The target is general transcription and DNA repair factor IIH subunit TFB5, from Pezizomycotina.

Target sequence: MPRAVKEIHQSTGVLIECDPSIKAIILKIDKDSGHGYIVEDLDDETLVVKEPKLAELKLRLEKILERTQMLEKDEESDPENPG

Starting nanobody, numbered sequentially along the chain: QVQLVESGGGLVQAGDSLRLSCAASGRTSSVHSAAWFRQAPGKEREFVAAILLRSGRAYYADSVRGRFTISKDNAKNTVNLRMNSLKSEDTAIYYCAAGLVFVYAADPAGIGMDYWGQGTQVTVSS

Modelled complex:
């Protein structure tokens, strides 16, 4: 079925490559949204995502990554200067 | 906010080698992929090479496969492009780009890239 799968990818989604850690986050975003982003899960570093959703997905992903890094810094920080 | 600064461009002879570097600064949590694109005068910008920054997996355009090598240096927050066996057809402005993902398409737009450098000129004379 490679022709039918290729036609579906070309018409409904874009092929993305990403580190497995990024893919894991994307899978969680997709699951939490009721599968609103992913068309096909191909391998550890490869996904097909709905083209209109790509920009929104990247924004959500960026926010999650920033929040994770900020939580590690906040645990060690001392905010005595409200400024 | 990620800033990308390319370096290493210049004028070389056909057959020479050249190494481009791309330094990233700012909120690098937004950077998990990096790529090089190039644009020759009168042509559309085209994909050259990309790398996933955690795994190190690399991707190349057919026109440079076997001659160019993309690599990363996580300690310096840099990505490098080693260009061997340069041809006059490699003359272009080379752009570093970065983002969370790499969109694997032959299209020249760089649709998956969120940040772009200003470019560095590579000129290959015969």
């Amino acid at each position: 079925m490679p022709r039918a799968v290729k036609e579906i990818h070309q018409s409904t989604g874009v092929l993305i490559e990403c580190d497995p850690s990024i893919k894991a986050i994307i899978l969680k975003i997709d699951k939490d949204s009721g599968h609103g982003y992913i068309v096909e899960d191909l391998d550890d570093e490869t996904l097909v995502v709905k083209e209109p959703k790509l920009a929104e997905l990247k924004l959500r992903l960026e926010k999650i990554l920033e929040r994770t890094q900020m939580l590690e810094k906040d645990e060690e920080s001392d905010p005595e200067n409200p400024g | 906010q990620v800033q990308l600064v390319e370096s290493g461009g210049g004028l070389v002879q056909a057959g020479d080698s050249l190494r481009l570097s791309c330094a990233a600064s700012g909120r690098t949590s937004s950077v998990h992929s990096a790529a090089w694109f190039r644009q020759a005068p009168g042509k559309e910008r085209e994909f050259v090479a990309a790398i996933l920054l955690r795994s190190g997996r690399a991707y190349y355009a057919d026109s440079v496969r076997g001659r160019f090598t993309i690599s990363k240096d996580n300690a310096k927050n840099t990505v490098n492009l080693r260009m061997n066996s340069l041809k006059s057809e490699d003359t272009a402005i080379y752009y570093c780009a970065a983002g969370l993902v790499f969109v694997y398409a032959a299209d020249p737009a760089g649709i998956g890239m969120d940040y772009w450098g200003q470019g560095t000129q590579v000129t290959v004379s015969s």

Every structure and binding effect here is a computed prediction, and none is a measurement.

P108K vs. the starting nanobody: predicted stronger. The CDR3 proline has no lasting contact, whereas lysine forms a salt bridge with E51 on a target helix. That charge pair plausibly explains the gain, even though the binder's CDR1 lets go of target E66 and Q69. This design becomes the template, the best so far, on which the next swap is made.

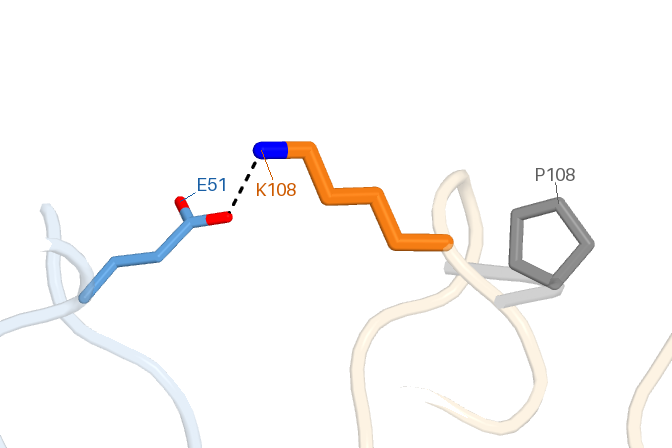
P108K beside target E51, with the old binder laid onto the new pose, the old side chain gray, the new one orange and the target blue. Each close-up shows one of several predicted models, with close polar atoms joined by dashes; the discussion ignores those that don't recur across predictions.

Change: F102T. Predicted effect on the binder's hold: much looser. In CDR3, phenylalanine rests against the target's strand residue E17, and their backbones share a hydrogen bond. The threonine design has no reliable pose, so what becomes of those contacts is uncertain.

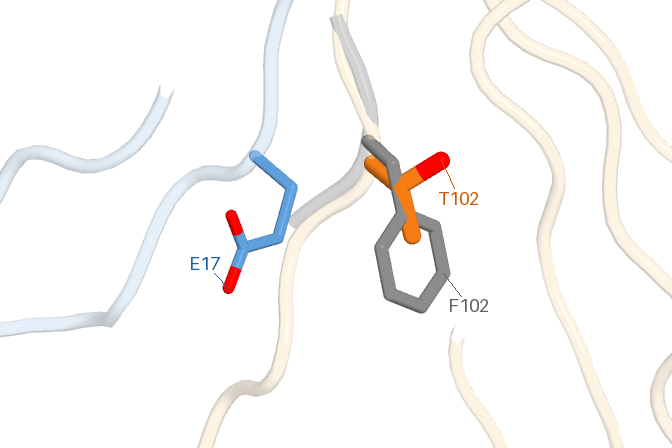
F102T with target E17.

Computed binding verdict for M113L: worsened. This CDR3 methionine only grazes target K58, and leucine keeps no regular contact. So small a difference doesn't really explain the loss.

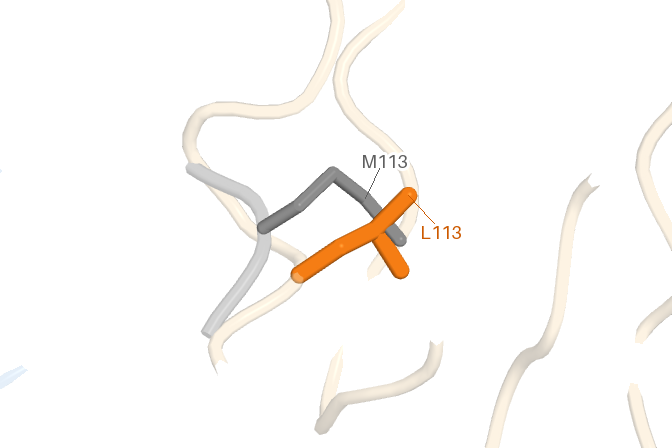
M113L, with no target residue near enough to draw.

Following S30N+H32F, the modelled complex is much more stable. In CDR1, residue 30 goes from brushing target Q69 to lying against I22. Residue 32 gives up I22 and a hydrogen bond to D19, and its new ring covers target E17, C18 and D19.

The binder repositions: its L52 leaves the target, R54 forms salt bridges with target D19 and E45, and Y104 hydrogen-bonds to target E17. Neither swap can take sole credit, and both enter the template.

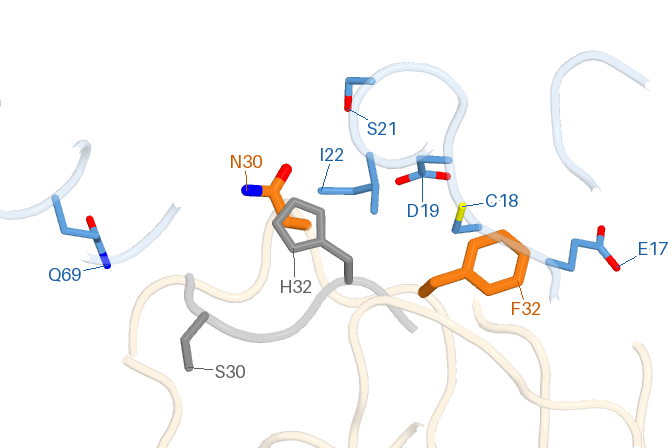
S30N+H32F among target E17, C18, D19, I22 and Q69.

Flagging Y104S: probably looser than the template. The CDR3 tyrosine lies over L15 and E17 on the target strand and hydrogen-bonds to E17. Serine keeps only the backbone bond to L15, which suggests that the side chain adds something strand pairing alone can't supply.

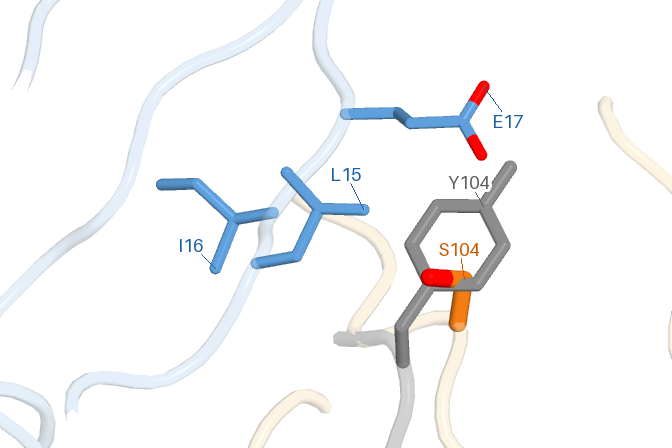
Y104S beside target L15, I16 and E17.

L52P+Y104A vs. the template: predicted far weaker. The CDR2 leucine's faint contact with target E17 disappears with proline. Alanine still touches and pairs with target L15 but loses tyrosine's contacts with E17. Proline may also strain CDR2, and the two effects can't be separated.

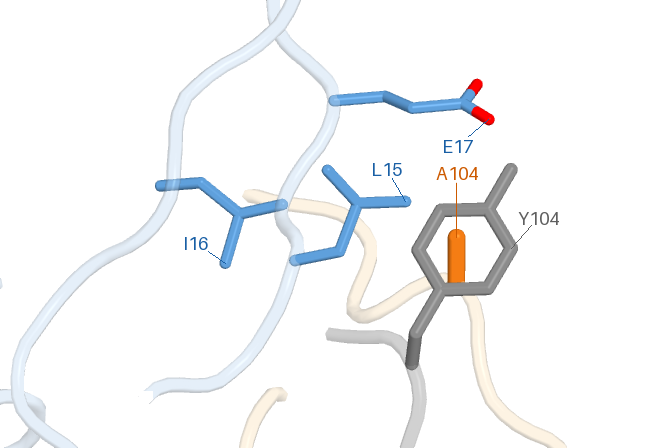
Y104A beside target L15, I16 and E17.

Change: V103Y. Modelled effect on the hold: much looser. This CDR3 valine sits among the target's hydrophobic V14, I16 and L54. Tyrosine reaches the same residues, but the binder moves, pulling its F32 off target E17 and C18 and its R54 out of the salt bridge with D19. The ring is probably too bulky for this spot.

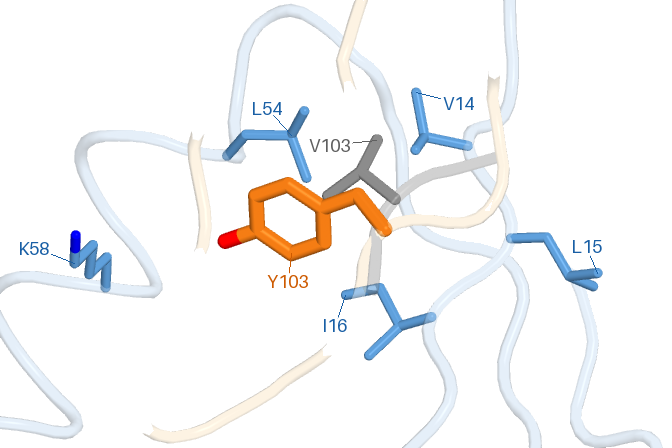
V103Y among target V14, I16 and L54.

Predicted binding verdict for F32W+F102I: sharply worsened. Tryptophan lies on target D19, S21 and I22, leaving phenylalanine's place on E17 and C18. Isoleucine retains the backbone bond to target E17. The pose changes and binder R54 loses its salt bridges, though either swap could be responsible.

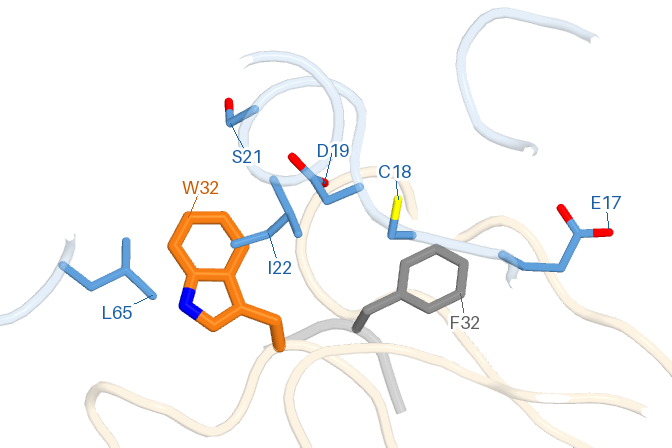
F32W with target E17, C18, D19, S21 and I22.

Following R27K+D114I, the complex is predicted to be about equally stable. In CDR1, lysine trades arginine's contact with target Q69 for a salt bridge with E72. In CDR3, isoleucine rests against target E62, removing a clash of negative charges. Both look helpful on paper, yet together they bring no clear gain, and the template stays.

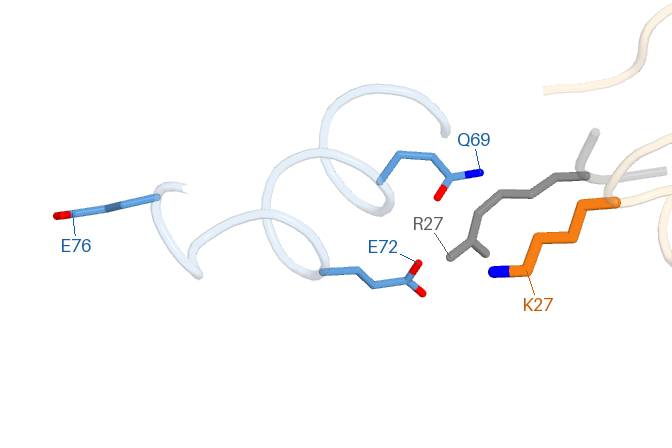
R27K near target Q69, E72 and E76.

Flagging Y104K+I111V: likely looser than the template. Lysine preserves the contacts with target L15 and E17 and makes a salt bridge with E17. In CDR3, the smaller valine keeps target L54, loses A55 and gains a backbone hydrogen bond to K58. The new charge pair is not enough to carry this combination.

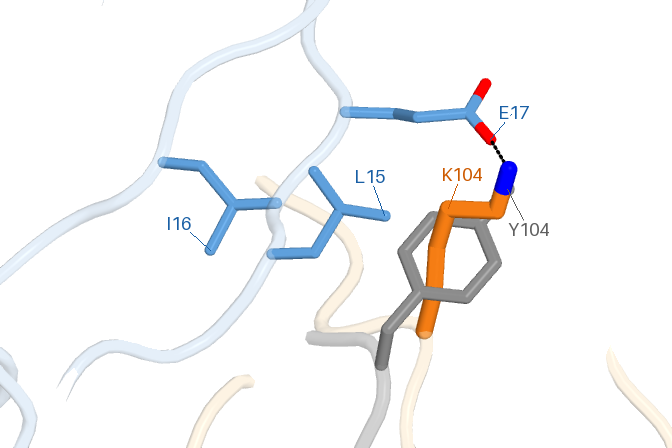
Y104K beside target L15, I16 and E17.

V103L vs. the template: computed to be far weaker. Leucine loses valine's packing against target V14, I16 and L54, and makes a backbone bond with E17 in a shifted pose. Together with the tyrosine result, this suggests a snug site where being hydrophobic is not enough and the side chain must also be compact.

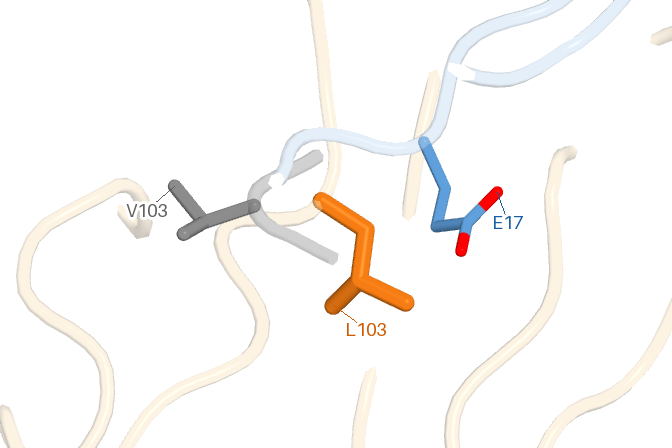
V103L by target E17, with the old binder laid onto the new pose.

Change: R54H+Y104M. Expected effect on the hold: much looser. In CDR2, the shorter, mostly neutral histidine touches target D19 and makes a backbone hydrogen bond to it, but arginine's salt bridges with D19 and E45 are gone. Methionine covers target L15 and E17 without tyrosine's hydrogen bond to E17. Both losses may contribute.

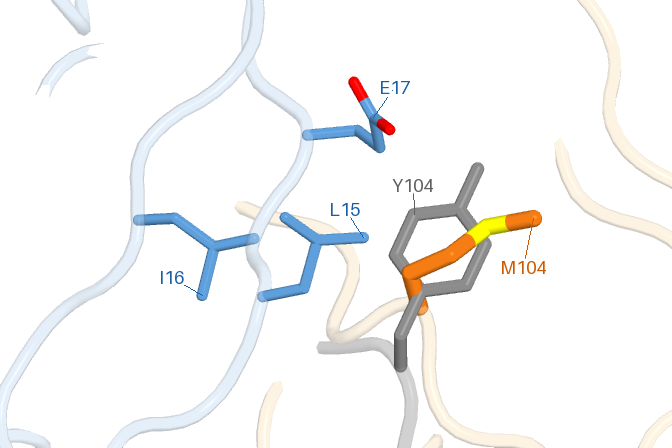
Y104M beside target L15, I16 and E17.

Modelled binding verdict for R54D: greatly worsened. Aspartate replaces the salt bridges to target D19 and E45 with a negative charge right beside D19, although a backbone hydrogen bond forms. The binder shifts, and its F32 leaves target E17 and C18. This acidic patch appears to want a positive partner.

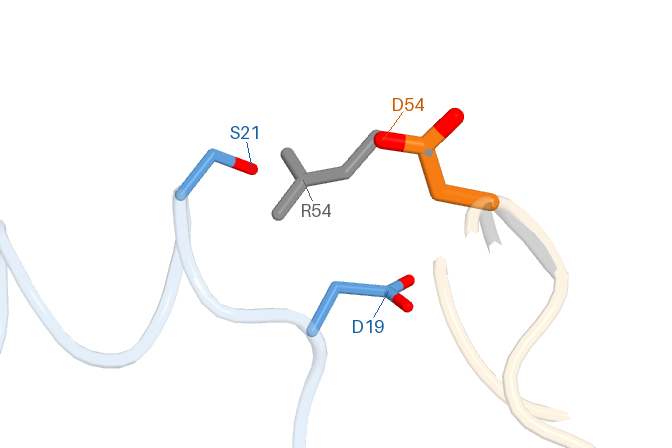
R54D near target D19 and S21, with the old binder laid onto the new pose.

Following I111M, the computed complex is about as stable as before. Methionine keeps isoleucine's contact with target L54, exchanges A55 for E51 and adds a backbone hydrogen bond to K58. This helix face seems to accept either hydrophobic shape, and the template keeps isoleucine.

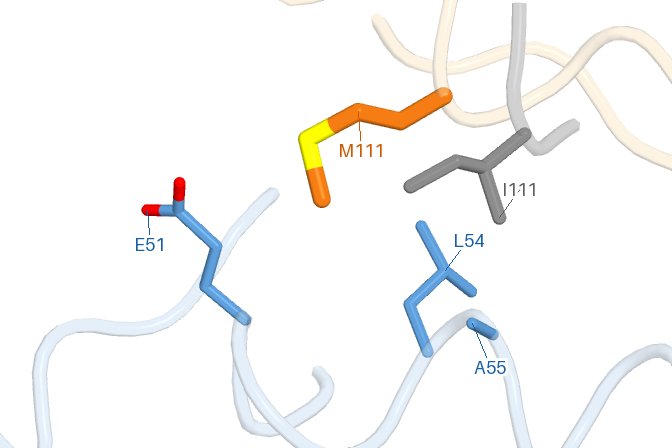
I111M against target E51, L54 and A55.

Flagging F32N: probably much looser than the template. The small, polar asparagine touches target I22 and leaves E17, C18 and D19. The pose changes, breaking binder R54's salt bridges and Y104's hydrogen bond to target E17. Those contacts arrived with S30N+H32F, so phenylalanine likely helps hold that whole arrangement in place.

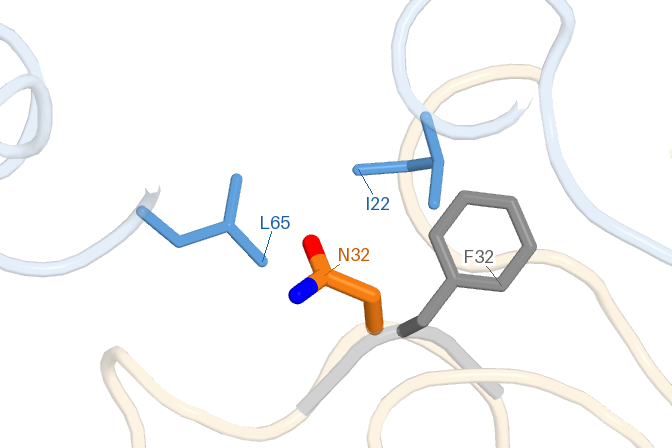
F32N near target I22 and L65, with the old binder laid onto the new pose.

F102I vs. the template: predicted far weaker. Both residues make the same backbone bond with target E17, so the local contacts don't explain it. The binder does move, with its F32 sliding from target E17 and C18 to I22 and L65. Threonine and isoleucine both branch next to the backbone and lack a ring, so phenylalanine may be supporting the loop's shape. This swap alone could also account for the F32W+F102I result.

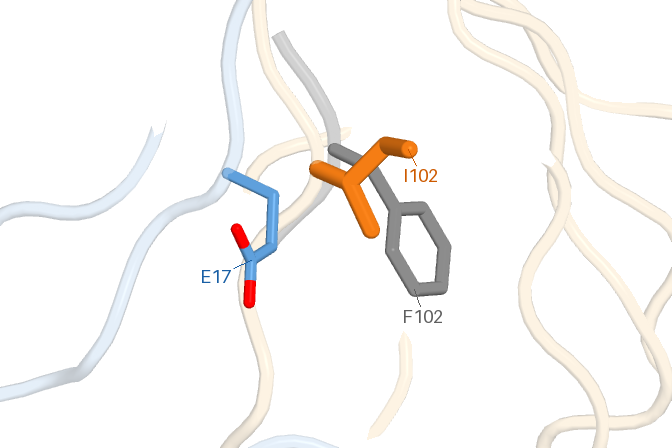
F102I with target E17.

Change: V101I. Predicted effect on the hold: tighter. This CDR3 valine touches target C18, and isoleucine keeps that contact while also reaching K58. The extra carbon probably fills spare room between the target's loop and helix. The swap joins the template.

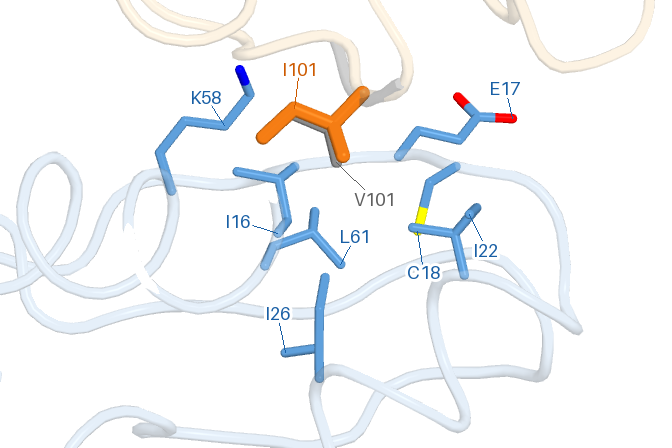
V101I surrounded by target I16, C18, I22, K58 and L61.

Computed binding verdict for D114E: much worse. In the current template, aspartate forms a salt bridge with target K58 while sitting close to E62. The longer glutamate loses the bridge but keeps the repulsion, and the pose shifts. Isoleucine was tolerated here alongside R27K on an earlier template, so the trouble may be a badly placed charge more than a missing bridge.

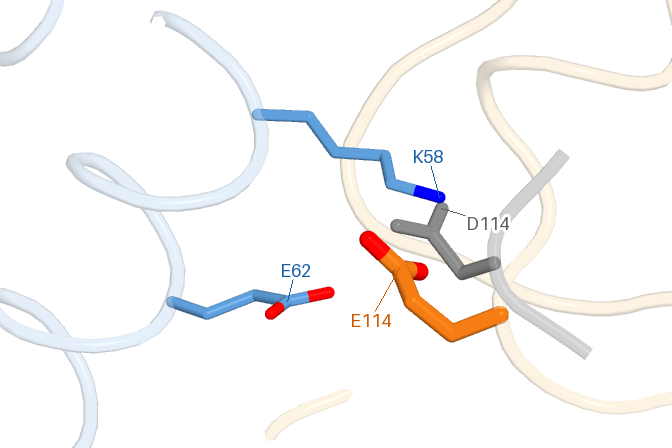
D114E near target K58 and E62.

Following Y104G, the complex is predicted to be far less stable. Glycine keeps the backbone bond to target L15 but loses tyrosine's packing on L15 and I16 and its hydrogen bond to E17. The binder moves, and its F32 comes off target E17, C18 and D19. Added loop flexibility may compound the loss of the side chain.

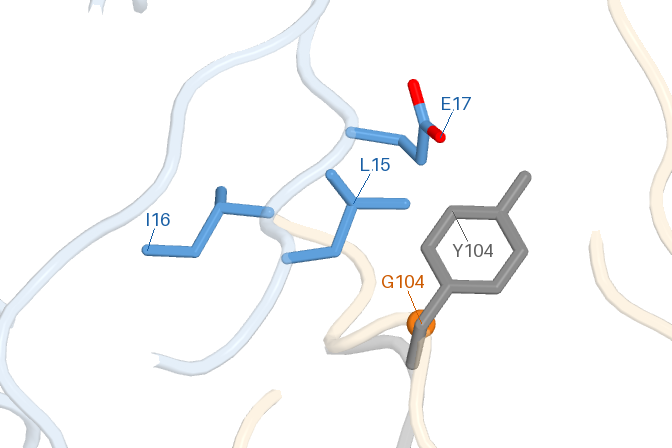
Y104G beside target L15, I16 and E17.

The best design overall carries S30N+H32F+V101I+P108K. It has a confidently modelled interface and is predicted to bind far better than the starting nanobody.

Final sequence: QVQLVESGGGLVQAGDSLRLSCAASGRTSNVFSAAWFRQAPGKEREFVAAILLRSGRAYYADSVRGRFTISKDNAKNTVNLRMNSLKSEDTAIYYCAAGLIFVYAADKAGIGMDYWGQGTQVTVSS

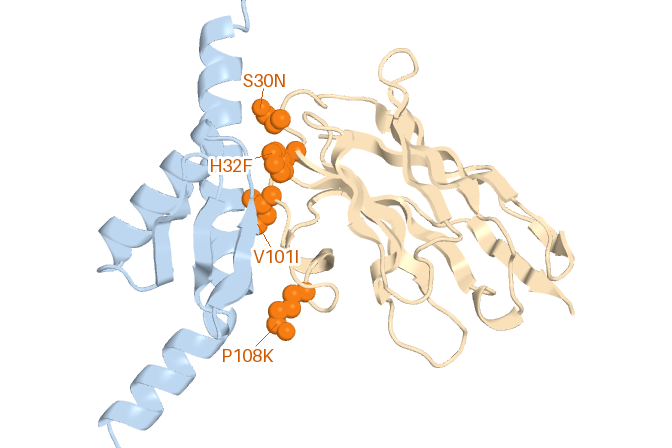
The final complex, with the target pale blue, the binder pale orange and the side chains that differ from the start as orange spheres.

For this target, the predictions favor a CDR3 that pairs with the exposed strand, using the backbones of binder F102 and Y104 against target E17 and L15. Both positions do best with their aromatic side chains. Around them, the models prefer closely fitted hydrophobic residues: isoleucine at 101 against target C18 and K58, compact valine at 103 against I16 and L54, and isoleucine or methionine at 111 against L54. In CDR1, they favor phenylalanine at 32, covering target E17 through D19.

Positive charges suit the target's acidic patches, with binder R54 facing D19 and E45 and binder K108 facing E51. The predictions argue against a larger residue at 103, a small one at 104, threonine or isoleucine at 102, asparagine at 32, an acid at 54, leucine at 113 and glutamate at 114. Many of the largest predicted losses also dislodge binder F32 and break R54's salt bridges, so check that those contacts survive any new swap, even one in another loop.